User: The target is a ferrous iron transporter FeoA-like domain-containing protein from Sutterellaceae, possibly just one domain of it: MSETFTLDKAAIGNELEVVGVHAEGAPEDWEIWLEEIGFTAGEPCVVLQKAALGGDPIAVRIGVSTFALRLVEARCIEVRRRD

My starting binder is an antibody Fv: VH: EVQLQESGPSLVKPSQTLSLTCSVTGDSVSSGAWSWIRKFPGNKLEYMGYIRKNGRTSYHPSLKSRISITRDTSKNQYYLQLNSVTTEDTATYYCARGTLYYWGQGTSVTVSS VL: DIVLTQSPATLSVTPGDSVSLSCRASQSVSFPLHWYQQKSHESPRLLIKYASQSASGIPSRFSGSGSGTDFTLSINSVETEDFGMYFCQQFYESPWTFGGGTKLEIK

Predicted structure:
């Protein structure tokens, strides 16, 4: 039973599963578009790259798509590692 | 395929309440987010607000005191209610799904004595 | 409120020309920005989602670029059916707002 954490803390290449999206301290609108681009419970995702300076933004694959998320946006996405 | 269709009166008198219905097919109003948008004369678009799957709403601040968006999941419909209308509320009203992938055809509403 | 300023207000071109339409946000909206086409007496049609992704069924001559505050819709080799209004719309934060539009018309 993997512990959950937020996507902004994930290492490059770790295969992850979305637990949910929670916009605590962020605009509620971020839940809408984060879910719409594919971050829904059970979906696999992986961090592919991080920007050279500061590690922000990160390139994330979700489903067949790749998005550049800022760390503040990624912090809204709860994930767990897939074994 | 998701389809949306607006219905309601085309003429409303000042100070009355404008009530519109959006009928949805191809998806459930209990999932996702469902929006109302209006287009004023002169091609200005205004996002009015939405209702989410958990029933929470978000409204444009300028409308917050007079707008209500509700839904009836058994009829697969959601509704716009705009109180105390003036001639400045004359517009074409659209319903739309999510971040606006699917739009209804629009319904023209005139507010006039 | 995040203001989206579109320029130019009107763009007159000959079919076959390539054009760029500008949308500038008053503060960063990251990538949650859509582009729409609206022809007379029709509902808006989604062209570009999330700043740069083509919507389903949209011709490849339409492309989008930009992030943050400066966004561009490009139309390579305009066709006669492309004339009409073009709007950008941000949904990064409420209230979600639209730009004032660019009218693309035949010269």
């Amino acid at each position: 039973m993997s512990e959950t954490f937020t996507l902004d803390k994930a290492a490059i290449g770790n295969e992850l599963e979305v637990v949910g999206v929670h916009a605590e301290g962020a605009p509620e609108d971020w839940e809408i578009w984060l879910e719409e681009i594919g971050f829904t419970a059970g979906e696999p995702c992986v961090v592919l790259q991080k920007a050279a300076l500061g590690g922000d933004p990160i390139a994330v694959r979700i489903g067949v798509s790749t998005f550049a998320l800022r760390l503040v946006e990624a912090r809204c996405i709860e994930v767990r590692r897939r074994d | 395929e998701v389809q949306l269709q607006e219905s309601g009166p085309s003429l409303v008198k000042p100070s009355q309440t404008l009530s519109l219905t959006c009928s949805v097919t191809g998806d459930s109003v209990s999932s996702g987010a469902w929006s109302w948008i209006r287009k004023f004369p002169g091609n200005k678009l205004e996002y009015m607000g939405y209702i989410r799957k958990n029933g929470r709403t978000s409204y444009h601040p300028s409308l917050k005191s007079r707008i209500s968006i509700t839904r009836d999941t058994s009829k697969n419909q959601y509704y716009l209610q705009l109180n105390s209308v003036t001639t400045e509320d004359t517009a074409t009203y659209y319903c739309a799904r999510g971040t606006l992938y699917y739009w209804g055809q629009g319904t023209s509403v005139t507010v006039s004595s | 409120d995040i203001v989206l300023t579109q320029s130019p207000a009107t763009l007159s071109v000959t079919p076959g020309d390539s054009v760029s339409l500008s949308c500038r946000a008053s503060q960063s909206v990251s990538f949650p920005l859509h582009w729409y086409q609206q022809k007379s007496h029709e509902s808006p049609r989604l062209l570009i989602k999330y700043a740069s992704q083509s919507a389903s069924g949209i011709p490849s001559r339409f492309s989008g670029s930009g992030s943050g505050t400066d966004f561009t819709l490009s139309i390579n080799s305009v066709e006669t059916e492309d004339f009409g209004m073009y709007f950008c719309q941000q949904f990064y934060e409420s209230p979600w707002t639209f730009g004032g539009g660019t009218k693309l018309e035949i010269k």

What does its site on the target look like?

Advisor: It is largely helical. The target's Trp30, Ile32, Trp33, Ile37, Phe67 and Leu69 offer hydrophobic surface among the acidic Glu28, Asp29, Glu31, Glu35, Glu36 and Glu73. Numbering runs sequentially along each chain, not by an antibody scheme. All structures and binding outcomes here are predicted rather than measured.

User: Call the best design so far the parent. Is predicted binding worse or better with light Pro32→Phe?

Advisor: Far worse, so the parent stays. This CDR-L1 proline rests against target Trp33. The variant cannot be placed reliably on the target, so it is only an inference that the large ring lacks room.

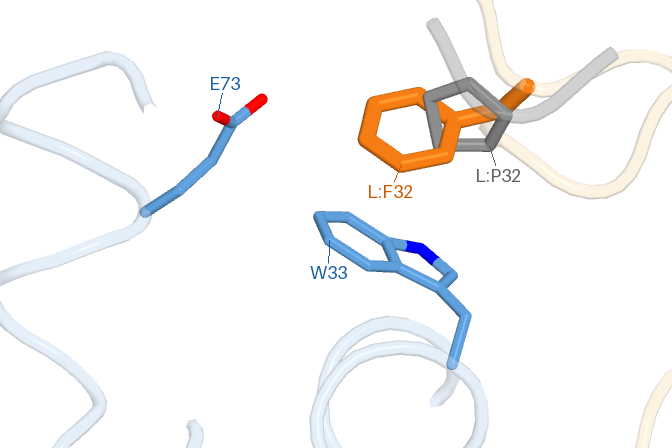
Light Pro32→Phe is shown with target Trp33 and Glu73, the old side chain gray, the new one orange and target residues blue. Throughout, dashed lines are the polar contacts of just the one model drawn; the text goes by what most predictions agree on, which may be fewer bonds.

User: Does light Tyr50→Pro sacrifice predicted binding strength?

Advisor: Yes, a great deal, and it is dropped. The CDR-L2 tyrosine hydrogen-bonds to target Glu36 and lies against target Ile37, whereas proline only grazes target Phe67. Heavy Thr99 and light Ser30 also lose their hydrogen bonds to the target. A new salt bridge from heavy Arg97 to target Glu36 apparently cannot compensate.

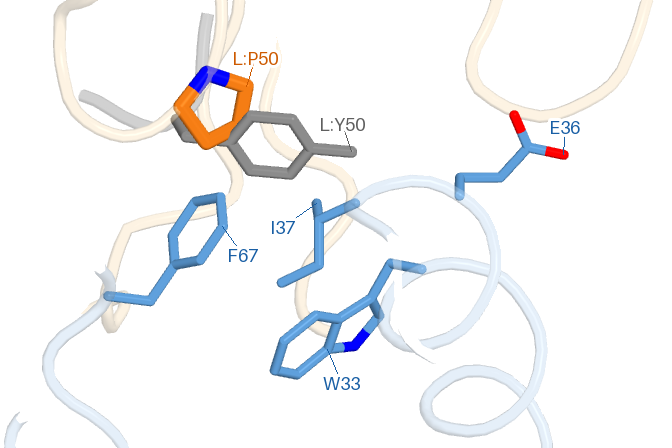
Light Tyr50→Pro is shown with target Trp33, Glu36, Ile37 and Phe67.

User: Suppose someone swaps in light Ser30→Val. Is that an upgrade for binding?

Advisor: No, a predicted downgrade, so serine stays. In CDR-L1 it hydrogen-bonds to target Glu73, while valine merely brushes target Arg70 and Glu73. These charged neighbours probably suit a polar side chain better.

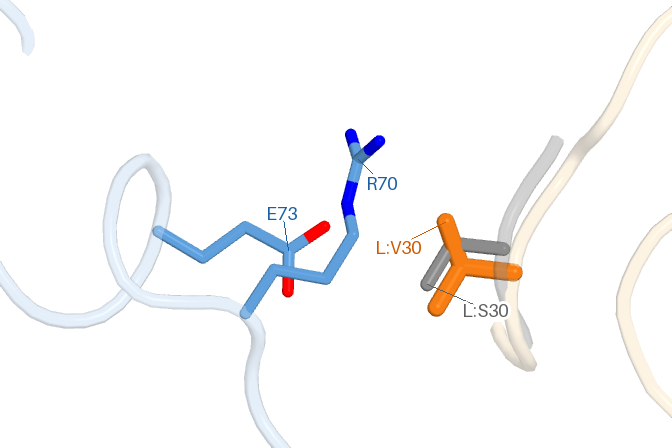
Light Ser30→Val appears beside target Arg70 and Glu73.

User: Would heavy Thr99→His disrupt binding to the target?

Advisor: Yes, modelled binding weakens, and the parent stands. This CDR-H3 threonine holds target Glu36 through both backbone and side-chain hydrogen bonds. Histidine touches target Ile32, Trp33 and Glu36 but makes neither bond here, and light Tyr50 loses its own bond to that glutamate. Broader contact seems a poor exchange for well-placed donors.

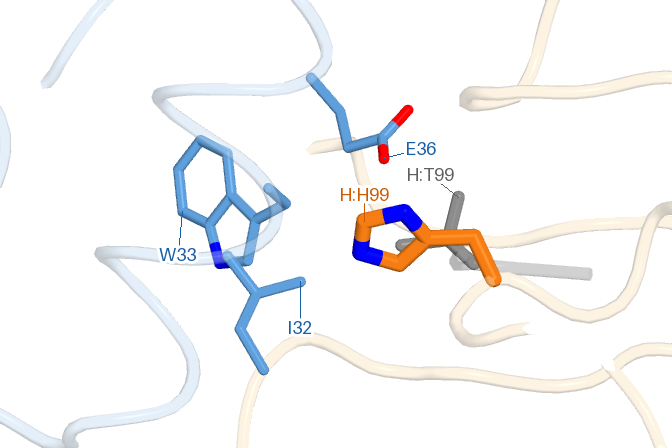
Heavy Thr99→His appears with target Ile32, Trp33 and Glu36.

User: Is binding worse or better with heavy Thr99→Leu / light Tyr92→Gly / light Trp96→Tyr?

Advisor: Far worse in the prediction, and none is kept. In the parent, heavy Thr99 bonds to target Glu36. In CDR-L3, light Tyr92 lies against target Trp30 and Trp33 and bonds to target Arg70 and Glu73, while light Trp96 bonds to target Asp29. The variant has no dependable bound structure, and the loss cannot be assigned to any one edit.

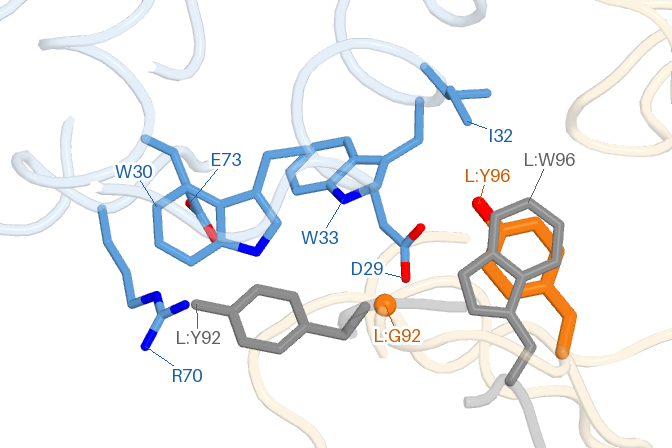
Light Tyr92→Gly / light Trp96→Tyr are drawn with target Asp29, Trp30, Ile32, Trp33, Arg70 and Glu73.

User: Does light Phe91→Tyr cost binding strength?

Advisor: Yes, computed strength falls, so the parent remains. Either ring at this CDR-L3 position meets target Trp33. However, light Tyr50 moves its hydrogen bond from the side chain of target Glu36 to the backbone, and light Ser30 releases target Glu73. The added hydroxyl may unsettle its surroundings.

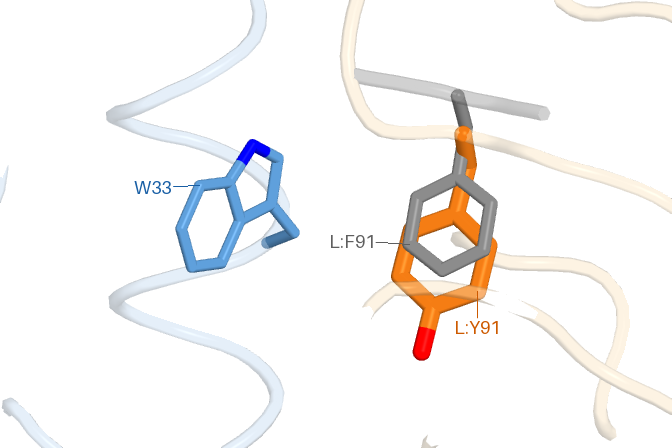
Light Phe91→Tyr is drawn beside target Trp33.

User: Suppose heavy Ala33→Val goes in. Would that be an upgrade?

Advisor: Yes, a predicted upgrade, and this variant becomes the parent. Both side chains contact target Ile32 from CDR-H1, and the larger, branched valine plausibly fits that hydrophobic neighbour more snugly. The gain comes even though light Ser30 loses its bond to target Glu73, so that bond alone does not decide an outcome.

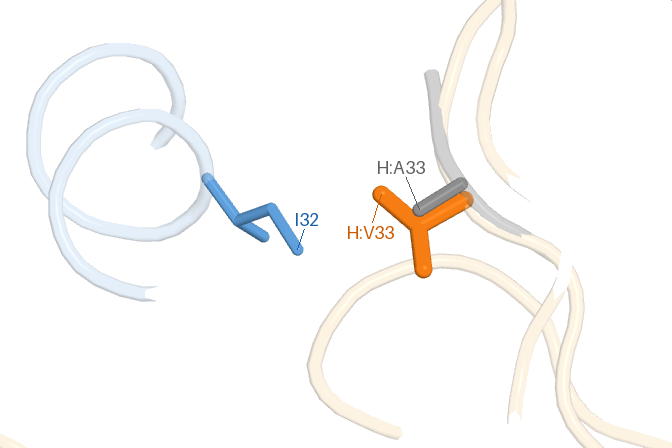
Heavy Ala33→Val is shown with target Ile32.

User: Would light Glu93→Arg disrupt binding?

Advisor: No, predicted binding looks about the same, and the parent is retained. Both residues lean on target Pro27 from CDR-L3. Reversing the charge creates no salt bridge, which suggests that charge matters little here despite the acidic site.

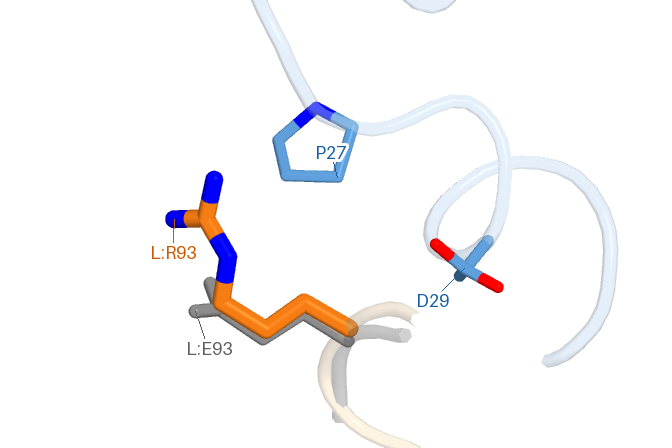
Light Glu93→Arg appears with target Pro27 and Asp29.

User: Is binding worse or better with light Trp96→Phe?

Advisor: Worse, as modelled, so tryptophan stays. It donates a hydrogen bond to target Asp29 and sits against target Ile32. Phenylalanine touches the aspartate but has no ring NH to offer it and gives up the isoleucine contact, which together probably explain the drop.

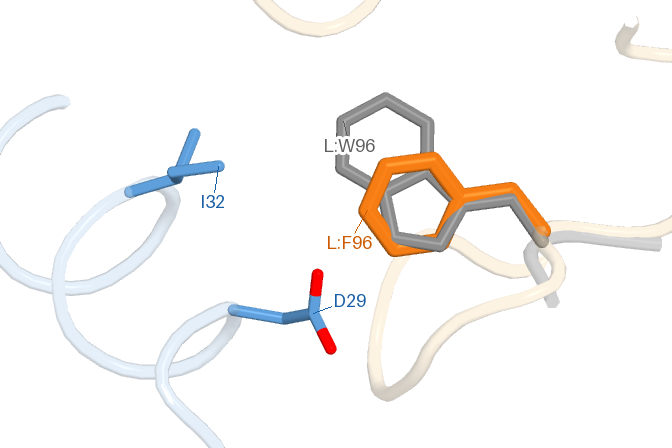
Light Trp96→Phe is drawn with target Asp29 and Ile32.

User: Does light Tyr50→Ile sacrifice binding strength?

Advisor: Yes, expected strength drops, and the edit is discarded. Isoleucine keeps the contact with target Ile37 and adds target Phe67, but cannot hydrogen-bond to target Glu36. As with proline, the missing tyrosine hydroxyl is a likely part of the cost.

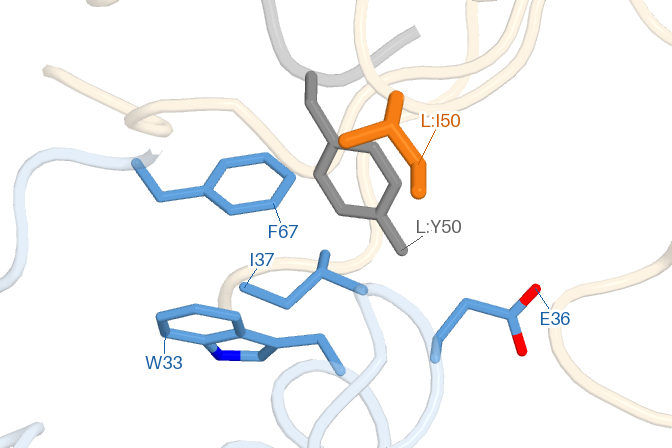
Light Tyr50→Ile appears with target Trp33, Glu36, Ile37 and Phe67.

User: Suppose someone puts in light Phe91→Pro. Is that an upgrade for binding?

Advisor: Yes, a computed upgrade, carried forward with heavy Val33. Proline only skims target Asp29 and Trp33, giving up phenylalanine's firmer contact with the tryptophan. Instead, light Tyr50 reaches target Trp33 and heavy Tyr101 meets target Glu36, while light Ser30 replaces light Tyr92 in bonding to target Glu73. Since tyrosine at light 91 fares worse, a compact residue may let the neighbours settle better.

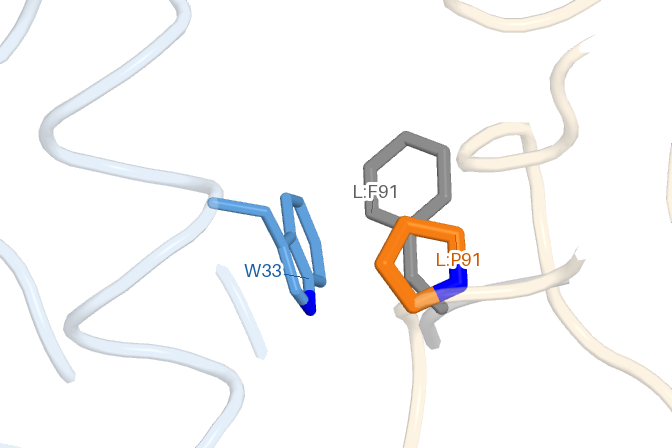
Light Phe91→Pro is shown beside target Trp33.

User: Would heavy Leu100→Gly / light Pro32→Ala / light Glu93→Arg disrupt binding?

Advisor: Yes, predicted binding suffers badly, and the parent stands. Light Ala32 lacks proline's contact with target Trp33, and light Arg93 only grazes target Pro27, Asp29 and Trp30. Heavy 100, in CDR-H3, has no lasting target contact either way. Losses elsewhere include the salt bridge from heavy Lys53 to target Glu35. Arginine alone is neutral in an earlier parent, which casts suspicion on the other two edits without isolating either.

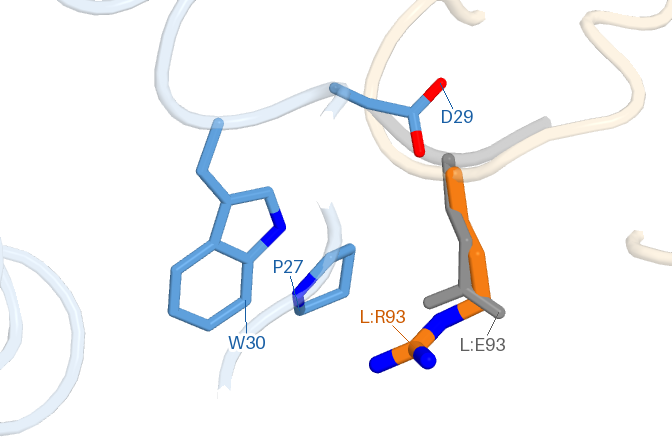
Light Glu93→Arg is drawn with target Pro27, Asp29 and Trp30.

User: Is binding worse or better with heavy Ser58→Asn / light Ser30→Asn / light Glu93→Gln?

Advisor: Better, by prediction, and all three enter the parent. Light Asn30 keeps serine's bond to target Glu73 and adds one to the backbone of target Ala68, as suits an amide that can both donate and accept. Light Gln93 still meets target Pro27, and heavy Asn58 in CDR-H2 just reaches target Glu28, where serine has no stable contact. Heavy Tyr50 also gains a hydrogen bond to target Glu28, and light Tyr92 regains one to target Glu73. The richer network may explain the gain, but no single edit can claim it.

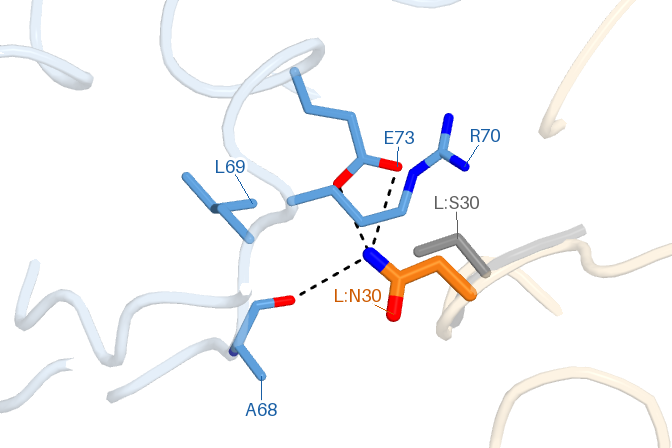
Light Ser30→Asn appears with target Ala68, Leu69, Arg70 and Glu73.

User: Does heavy Thr99→His / light Tyr50→Ile / light Tyr92→Lys give up binding strength?

Advisor: Yes, modelled strength falls sharply, so none is adopted. Light Lys92 still touches target Trp33 but loses tyrosine's hydrogen bonds and its contact with target Trp30. Heavy His99 makes a side-chain bond to target Glu36 but no backbone bond, and light Ile50 makes neither. Light Asn30 loses its bonds too. The histidine and isoleucine each hurt alone in earlier parents, so lysine's share is uncertain.

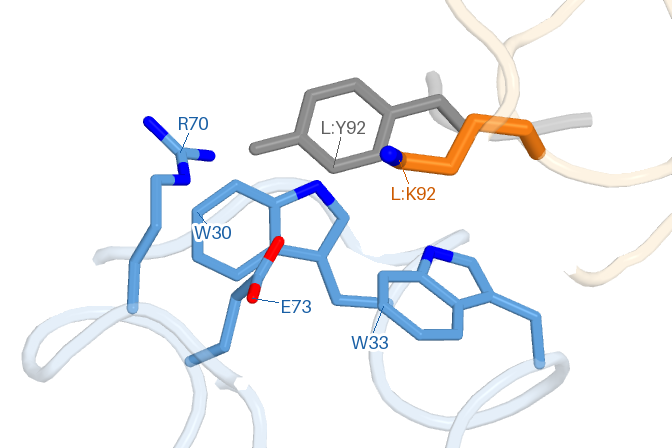
Light Tyr92→Lys is shown with target Trp30, Trp33, Arg70 and Glu73.

User: Suppose light His34→Leu is swapped in. Would that be an upgrade?

Advisor: No, a large predicted downgrade, and histidine stays. It only brushes target Glu36 from CDR-L1, and leucine makes no consistent contact. Heavy Tyr101 slips off target Glu36 and light Asn30 loses its bond to target Ala68, while light Trp96 gains packing against target Asp29. These shifts do not fully explain so large a loss; histidine may support the surrounding loops.

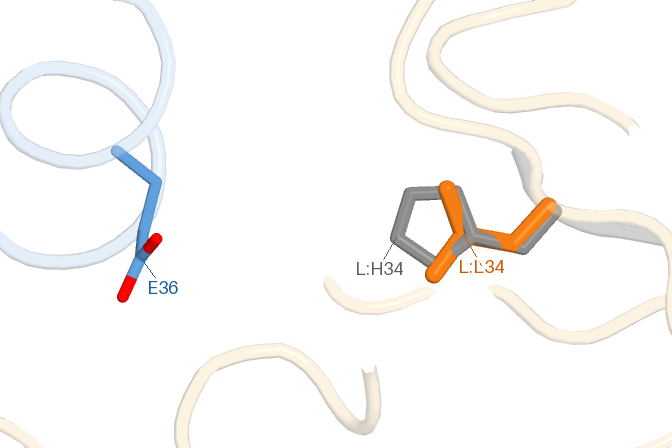
Light His34→Leu is drawn beside target Glu36.

User: Which design is best overall?

Advisor: The one carrying heavy Ala33→Val / heavy Ser58→Asn / light Ser30→Asn / light Phe91→Pro / light Glu93→Gln. It is predicted to bind far better than the start, with a confidently modelled interface: VH: EVQLQESGPSLVKPSQTLSLTCSVTGDSVSSGVWSWIRKFPGNKLEYMGYIRKNGRTNYHPSLKSRISITRDTSKNQYYLQLNSVTTEDTATYYCARGTLYYWGQGTSVTVSS VL: DIVLTQSPATLSVTPGDSVSLSCRASQSVNFPLHWYQQKSHESPRLLIKYASQSASGIPSRFSGSGSGTDFTLSINSVETEDFGMYFCQQPYQSPWTFGGGTKLEIK

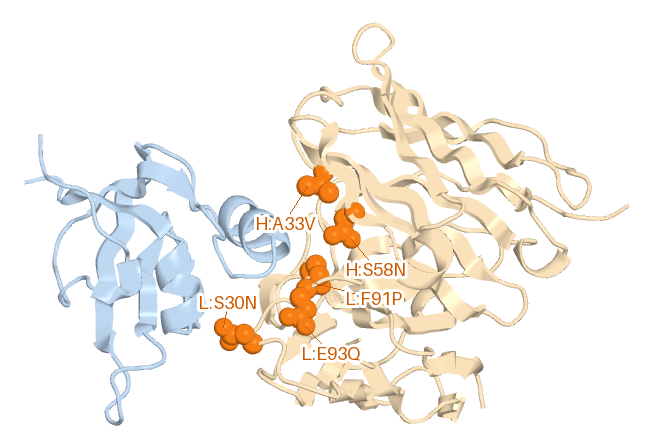
The whole final complex shows the target in pale blue and the binder in pale orange, with side chains that differ from the start as orange spheres.

User: What does this target want from a binder?

Advisor: The predictions favor close hydrophobic packing alongside precise hydrogen bonds. Light Phe31, Pro32, Tyr50 and Tyr92 surround target Trp33, while heavy Val33 and light Trp96 cover target Ile32. The acids call for donors: heavy Thr99 and light Tyr50 for target Glu36, light Ser94 and Trp96 for target Asp29, and light Asn30 and Tyr92 for target Glu73. Heavy Arg52 and Lys53 supply positive charge for target Glu28, Glu31 and Glu35.

They also favor valine over alanine at heavy 33, compact proline over an aromatic ring at light 91, and keeping light His34 despite its faint contact. They argue against bulk at light 32, histidine at heavy 99, and purely hydrophobic replacements for the donors at light 30, 50 and 96.